Q: What is the target, and where is the site?

A: It is the protein component of ribonuclease P, the tRNA-processing enzyme, from Carboxylicivirga. The site spans strands and neighbouring helices and loops, mixing hydrophobic and charged side chains.

Q: Here is the target: MEQQRFTFKKQERLCSRDTIQSLFDKGQSFVKYPFRVTYMELDKNEKADAQILVSVSKRRFKRAYKRNRLKRLIREAYRLNKHQLTDELKERNVKLAIAFIYLPTEILDYTSIEKAMQKALKRVGKEALSDG

And here is the starting antibody Fv: VH: QVQLVQSGAEVKKPGASVKVSCKASGYLFVARFIHWVRQAPGQGLEWMGRIDPILDIIKYAPRLQDRVTMTRDTSTSTVYMELSSLRSEDTAVYYCARGPENDMDSLLYWGQGTTVTVSS VL: DVVMTQSPLSLPVTLGQPASISCKSSQSVLLSFGTNFFNWFQQRPGQSPRRLIYEASNRDSGVPDRFSGSGSGTDFTLKISRVEAEDVGVYYCMQSRLYPFTFGQGTRLEIK

Backbone model:
Amino acid sequence: MEQQRFTFKKQERLCSRDTIQSLFDKGQSFVKYPFRVTYMELDKNEKADAQILVSVSKRRFKRAYKRNRLKRLIREAYRLNKHQLTDELKERNVKLAIAFIYLPTEILDYTSIEKAMQKALKRVGKEALSDG
Amino acid sequence: QVQLVQSGAEVKKPGASVKVSCKASGYLFVARFIHWVRQAPGQGLEWMGRIDPILDIIKYAPRLQDRVTMTRDTSTSTVYMELSSLRSEDTAVYYCARGPENDMDSLLYWGQGTTVTVSS
Amino acid sequence: DVVMTQSPLSLPVTLGQPASISCKSSQSVLLSFGTNFFNWFQQRPGQSPRRLIYEASNRDSGVPDRFSGSGSGTDFTLKISRVEAEDVGVYYCMQSRLYPFTFGQGTRLEIK
Repeated sequence: MEQQRFTFKKQERLCSRDTIQSLFDKGQSFVKYPFRVTYMELDKNEKADAQILVSVSKRRFKRAYKRNRLKRLIREAYRLNKHQLTDELKERNVKLAIAFIYLPTEILDYTSIEKAMQKALKRVGKEALSDG
Repeated sequence: QVQLVQSGAEVKKPGASVKVSCKASGYLFVARFIHWVRQAPGQGLEWMGRIDPILDIIKYAPRLQDRVTMTRDTSTSTVYMELSSLRSEDTAVYYCARGPENDMDSLLYWGQGTTVTVSS
Repeated sequence: DVVMTQSPLSLPVTLGQPASISCKSSQSVLLSFGTNFFNWFQQRPGQSPRRLIYEASNRDSGVPDRFSGSGSGTDFTLKISRVEAEDVGVYYCMQSRLYPFTFGQGTRLEIK
């Protein structure tokens, strides 16, 4: 049994159509290659500290198995590295919606995806938890 | 090195349509929004809308939404703005613009403008 | 729509003197992370607009330090400490918090 749990539960998945619409309409965005990252604050009543969406273009990846493999890689990178952000969110009583939009036309290796995820999460934390 | 190069001037009659192109270079085209802004002669600036090239999600200004269509071609790194049912008040310079990395909605890079003249 | 109201609309200035332009928004452009979605642009005769100030107070690279922006929420000011001949043009404020994005009417700066 792991001493720190690296789970990714249903409530951590951003599924609300209205929330997704608001995120893309009003969220703050930056690029940390290979991701475009968009985030916004959620209601403090939300159960999870962060809810995420992973987006992979059907036009750029026509085969579903490639899109699903890529989504699994990105979710795995998030699952293993999220605690650096979610612990701070919990301490500050802040809830976030976050979208990770994959930009390349090729599937990058896991190491590249994970390093970028770590940097993206660090930047979200800096921007979302700064004075404001 | 970021460049937005627009198509040339157009002269149109009332009731026609115009399609202006904006070719992007110097960055990953799909990573950023492209906005359209117009300016009638001697007048201020009017935001027309923006397109997200990777998700193909568009936001139109409500005043124009019935007449404007924005599209993109990722293979040529080009966006298009088409305005239909032209009127004399649509005479303007049409600009495309892009924000910096940290704010996709803050218009840092501008195209050179495309003059569209609508006259009888 | 958020209405952006600039004052004055015409600003004749003597070379070397300061200039000040006000912009007021009908709704706050400040969001939960403390960011003002507010910009200042300069348009010289015959040219495309050029962004000068972003997030209300940050100068873009290459913008002279005689330009400064201030304000928050609904009230914003652009100041030029010493006007130079190259500053002639029209200045616009813009909000990017709420769709549709909207500009002020413009302030025409001219040398007396």

How should I read its variants?

A: Structures and outcomes alike are predictions, with no measured affinities behind them. HC and LC mark the antibody's heavy and light chains, and residues without either label belong to the target. Numbering is sequential along each chain.

Q: What does HC E101→H do in CDR-H3?

A: It is predicted to impair binding, so the start remains the running best. Neither design has a reliable placement on the target, leaving no contacts to explain the difference.

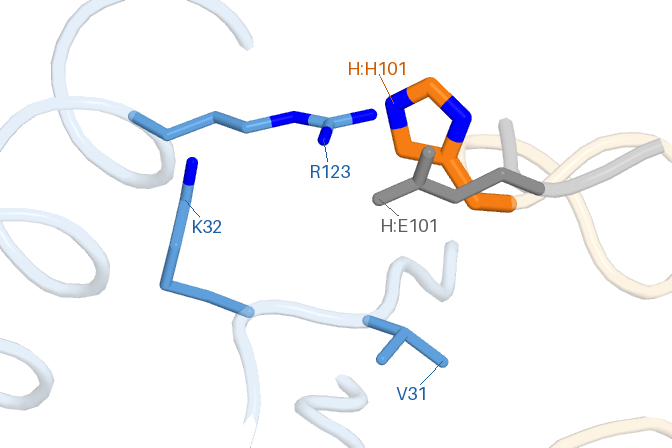
HC E101→H, with the old side chain gray, the new one orange, and target V31, K32 and R123 blue. Dashes in these pictures mark polar contacts in a single prediction; the text goes by what most predictions agree on, which may be fewer bonds.

Q: And HC V30→L, in CDR-H1?

A: This variant is less likely to bind, by the model, and is dropped. Leucine adds bulk, but with the complex still uncertain, the cause is unclear.

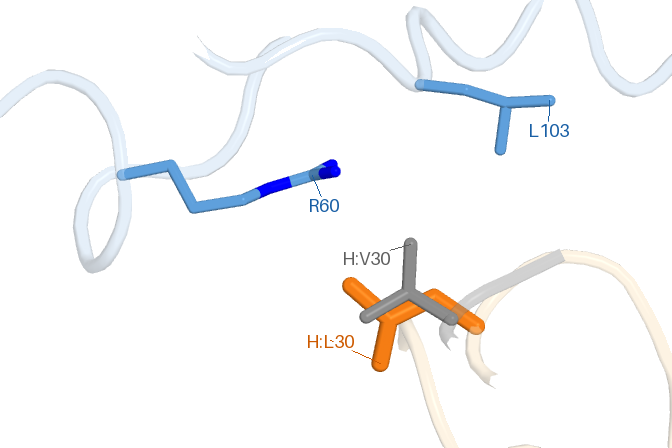
HC V30→L with target R60 and L103.

Q: What about HC R32→Y, in the same loop?

A: It is predicted to improve binding greatly and becomes the running best. The antibody now has a well-defined placement, with the tyrosine against strand residue V31. An aromatic ring probably suits that hydrophobic spot better than a positive charge, especially on so basic a target.

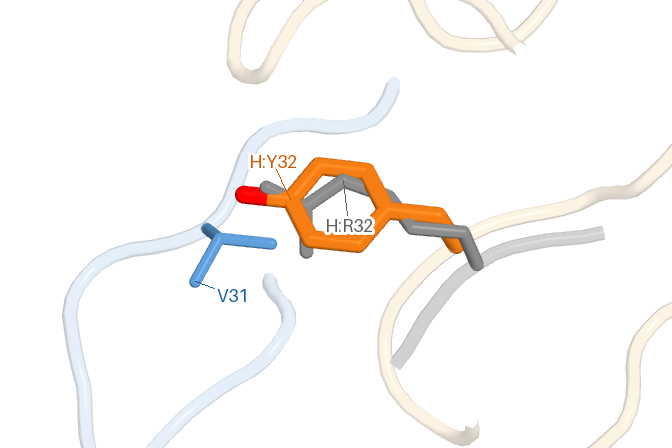
HC R32→Y with target V31.

Q: How does HC I54→Q fare in CDR-H2?

A: The edit is predicted to be damaging and is not kept. Both side chains rest against I101 and L103, and glutamine adds a hydrogen bond to the Y102 backbone. That bond apparently cannot repay putting a polar amide on a hydrophobic patch.

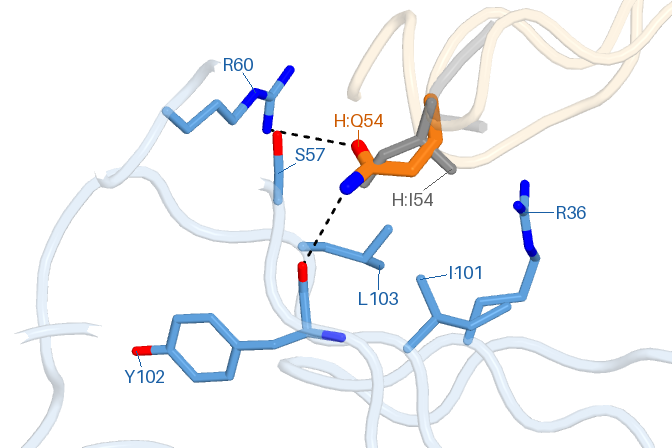
HC I54→Q with target I101, Y102 and L103.

Q: And LC L31→N, in CDR-L1?

A: By the model, this variant is more likely to bind, so the edit joins HC Y32 in the running best. Leucine has no consistent partner, whereas asparagine hydrogen-bonds to Q28, a plausible source of the gain.

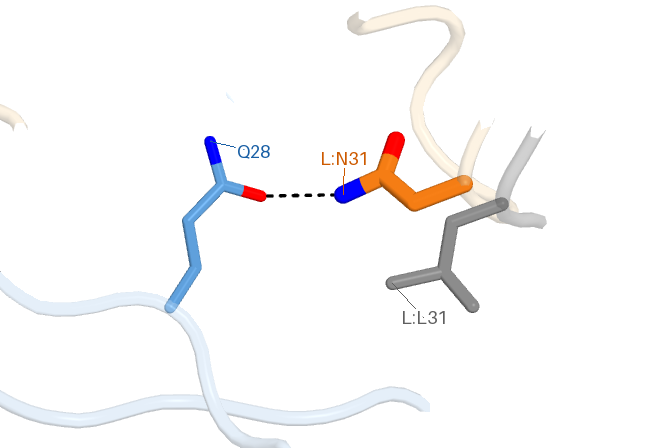
LC L31→N with target Q28.

Q: What happens with HC E101→F?

A: It is predicted to impair binding, and glutamate stays. Phenylalanine keeps the backbone-to-backbone hydrogen bond with V31, but loses a further bond to that backbone, the packing against V31 and a salt bridge to R123. HC M104 also leaves F30. A ring seems a poor substitute for these polar interactions.

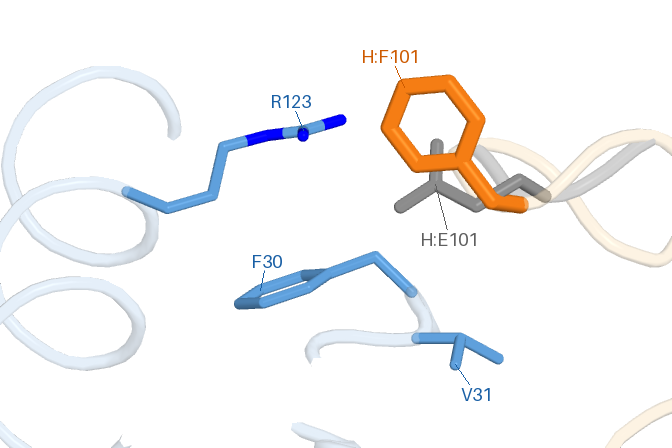
HC E101→F with target F30, V31 and R123.

Q: How about LC Y99→W, in CDR-L3?

A: It is predicted to be tolerated, leaving the running best unchanged. Tyrosine lies against D25 while tryptophan makes no lasting contact, suggesting that this interaction contributes little.

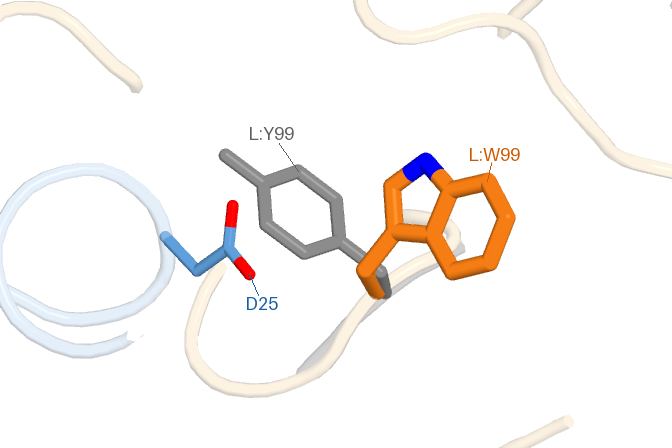
LC Y99→W with target D25.

Q: What does HC A31→L do in CDR-H1?

A: It is predicted to be severely damaging and is discarded. Alanine sits against L103, and its backbone hydrogen-bonds to R36. With leucine the complex is no longer reliably placed, perhaps because the larger side chain does not fit.

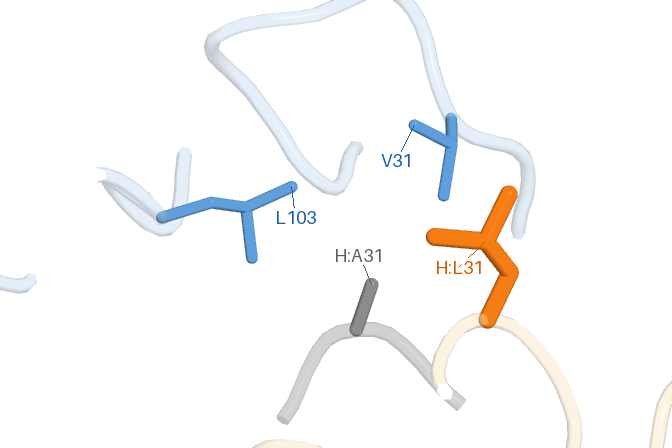
HC A31→L with target V31 and L103.

Q: And HC R50→L, in CDR-H2?

A: Predicted binding is about the same, so arginine stays. Its hydrogen bond to the F24 backbone disappears, as does one from HC E101 to the V31 backbone, and leucine finds no regular partner. Neither bond appears essential.

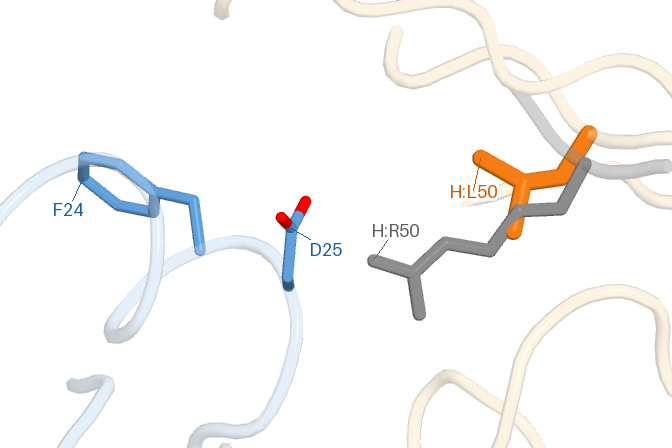
HC R50→L with target F24 and D25.

Q: What about LC F33→I, in CDR-L1?

A: The variant is far less likely to bind, by the model, and is set aside. Phenylalanine touches Y39, M40, E41, L96 and A128, while isoleucine reaches only A128. Elsewhere, HC V30 leaves R60, and HC E101 loses its R123 salt bridge and a hydrogen bond to the V31 backbone. The ring may help seat the whole antibody.

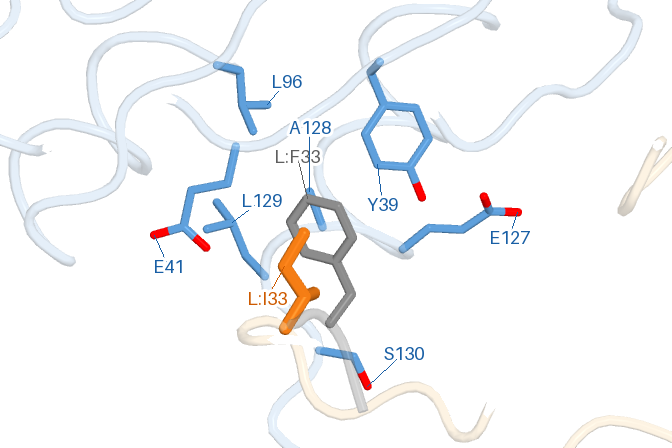
LC F33→I with target Y39, E41, L96 and A128.

Q: How does HC M104→L fare in CDR-H3?

A: It is predicted to be advantageous and enters the running best. Leucine keeps methionine's contacts with S29, F30 and R36, adds V31, and forms a backbone-to-backbone hydrogen bond with S29. HC F33 also settles against S29 and R36. This closer fit to the strands seems to outweigh losing the HC A31 bond to R36, along with HC E101's R123 salt bridge and its extra bond to V31.

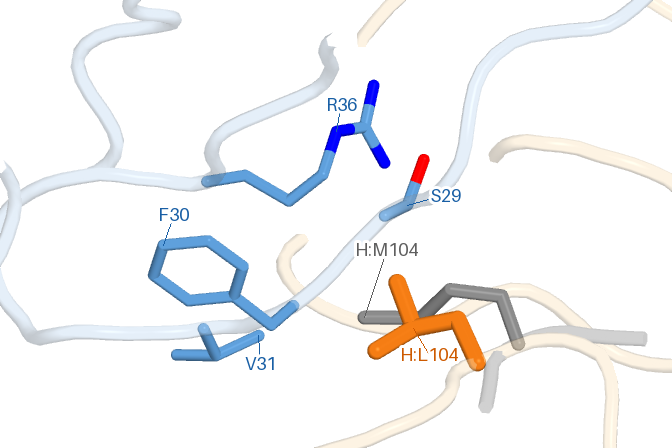
HC M104→L with target S29, F30, V31 and R36.

Q: And HC D52→S, in CDR-H2?

A: It is predicted to impair binding sharply, so aspartate remains. A salt bridge with R36 gives way to a hydrogen bond. A neutral hydroxyl probably cannot replace a negative charge beside this arginine.

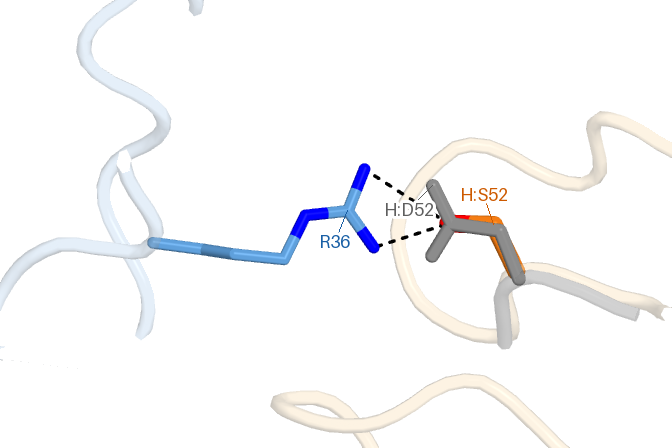
HC D52→S with target R36.

Q: What does LC Y99→M do?

A: The model finds it about as likely to bind, and it is not carried forward. Either side chain only grazes D25, and a new contact between HC K59 and D25 brings no clear benefit.

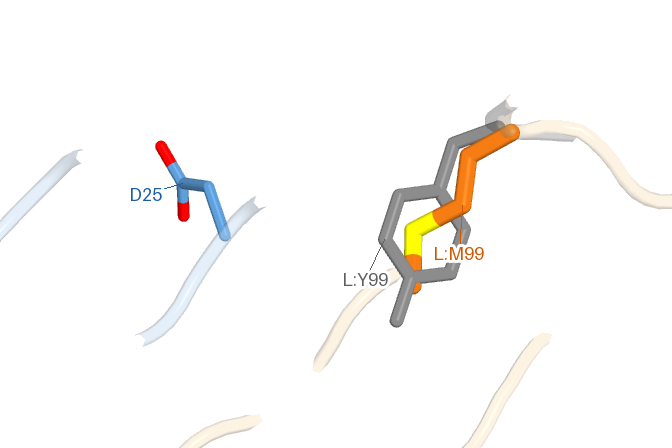
LC Y99→M with target D25.

Q: How about HC F33→H, in CDR-H1?

A: This edit is predicted to be tolerated, without displacing the running best. Phenylalanine lies against S29 and R36, whereas histidine merely brushes R36. HC A31 regains its R36 bond, and salt bridges link HC D56 to R59 and HC E101 to R123. However, HC I54 loses packing with L103, HC E101 loses packing with V31, and HC L104 loses its S29 backbone bond. The changes may cancel out.

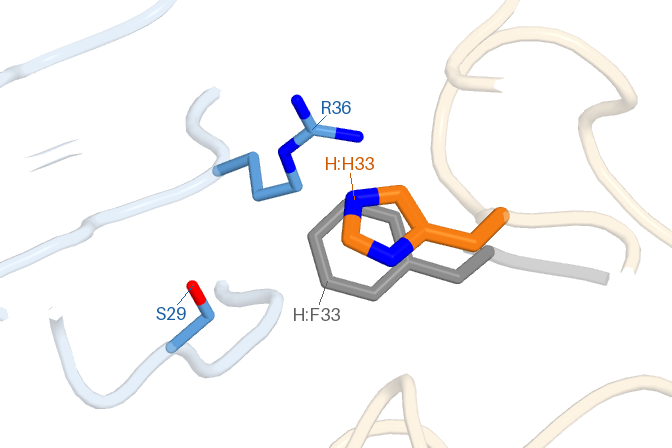
HC F33→H with target S29 and R36.

Q: And HC N102→T, in CDR-H3?

A: Predicted binding hardly changes, and asparagine stays. It skims S29, F30 and R123, while threonine rests against R123 and hydrogen-bonds to it through the backbone. The contacts do not explain why no gain follows.

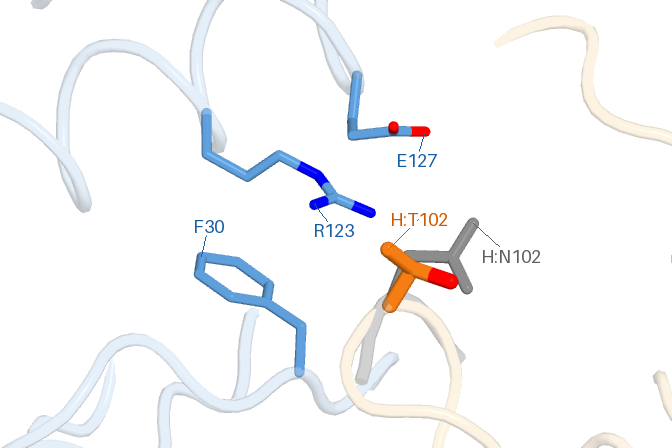
HC N102→T with target F30, R123 and E127.

Q: What does LC F33→I do with HC L104 present?

A: Again it is predicted to be damaging, though less severely, and is rejected. Isoleucine retains Y39, L96 and A128 but loses the ring's contacts with Q28 and E41. The edit's cost seems to depend on the surrounding design.

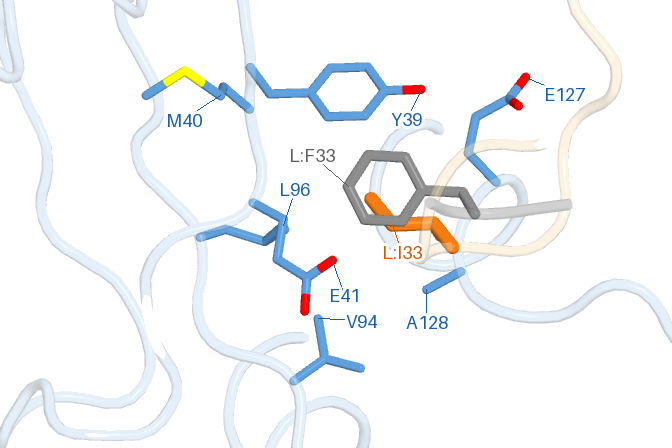
LC F33→I with target Y39, E41, L96 and A128.

Q: And LC F33→L?

A: It is predicted to impair binding, so phenylalanine stays. Leucine holds Y39, E41 and A128 but misses Q28 and L96, although HC N102 gains contact with R123. Neither aliphatic side chain appears able to cover this patch as the ring does.

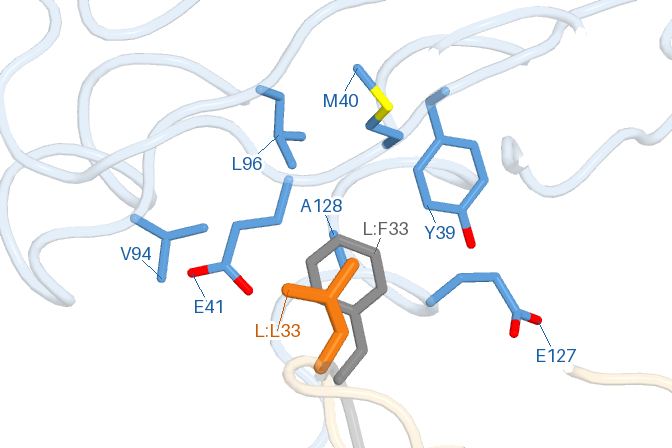
LC F33→L with target Y39, E41, L96 and A128.

Q: Which design is best overall?

A: The one combining HC R32→Y, LC L31→N and HC M104→L, which is far more likely to bind than the start, by the model. Its sequence is: VH: QVQLVQSGAEVKKPGASVKVSCKASGYLFVAYFIHWVRQAPGQGLEWMGRIDPILDIIKYAPRLQDRVTMTRDTSTSTVYMELSSLRSEDTAVYYCARGPENDLDSLLYWGQGTTVTVSS VL: DVVMTQSPLSLPVTLGQPASISCKSSQSVLNSFGTNFFNWFQQRPGQSPRRLIYEASNRDSGVPDRFSGSGSGTDFTLKISRVEAEDVGVYYCMQSRLYPFTFGQGTRLEIK

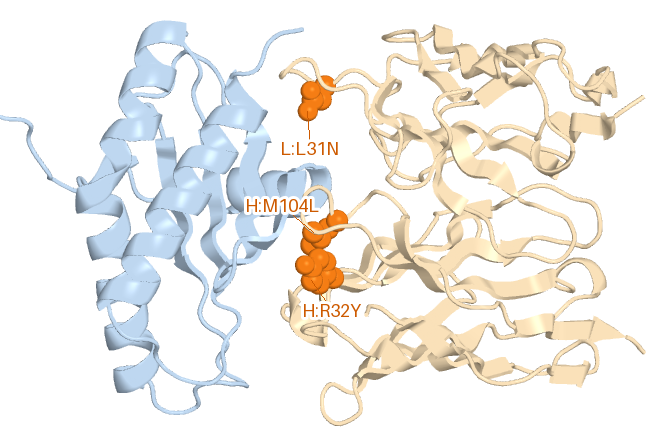
The final complex, with the target pale blue, the binder pale orange, and side chains that differ from the start as orange spheres.

Q: What does this target want from a binder?

A: The predictions favor close hydrophobic packing: tyrosine at HC 32 against V31, leucine at HC 104 along S29 to V31, isoleucine at HC 54 on I101 and L103, and phenylalanine at LC 33 across Y39, L96 and A128. They also favor a negative charge at HC 52 facing R36, a small side chain at HC 31, and glutamate over histidine or phenylalanine at HC 101. Asparagine is preferred to leucine at LC 31, although its Q28 bond is not among the final contacts.

HC 33, HC 50, HC 102 and LC 99 tolerate the replacements tried. The predictions argue against arginine at HC 32, extra bulk at HC 31, removing the charge at HC 52, a polar amide at HC 54, and trading the LC 33 ring for a branched aliphatic side chain.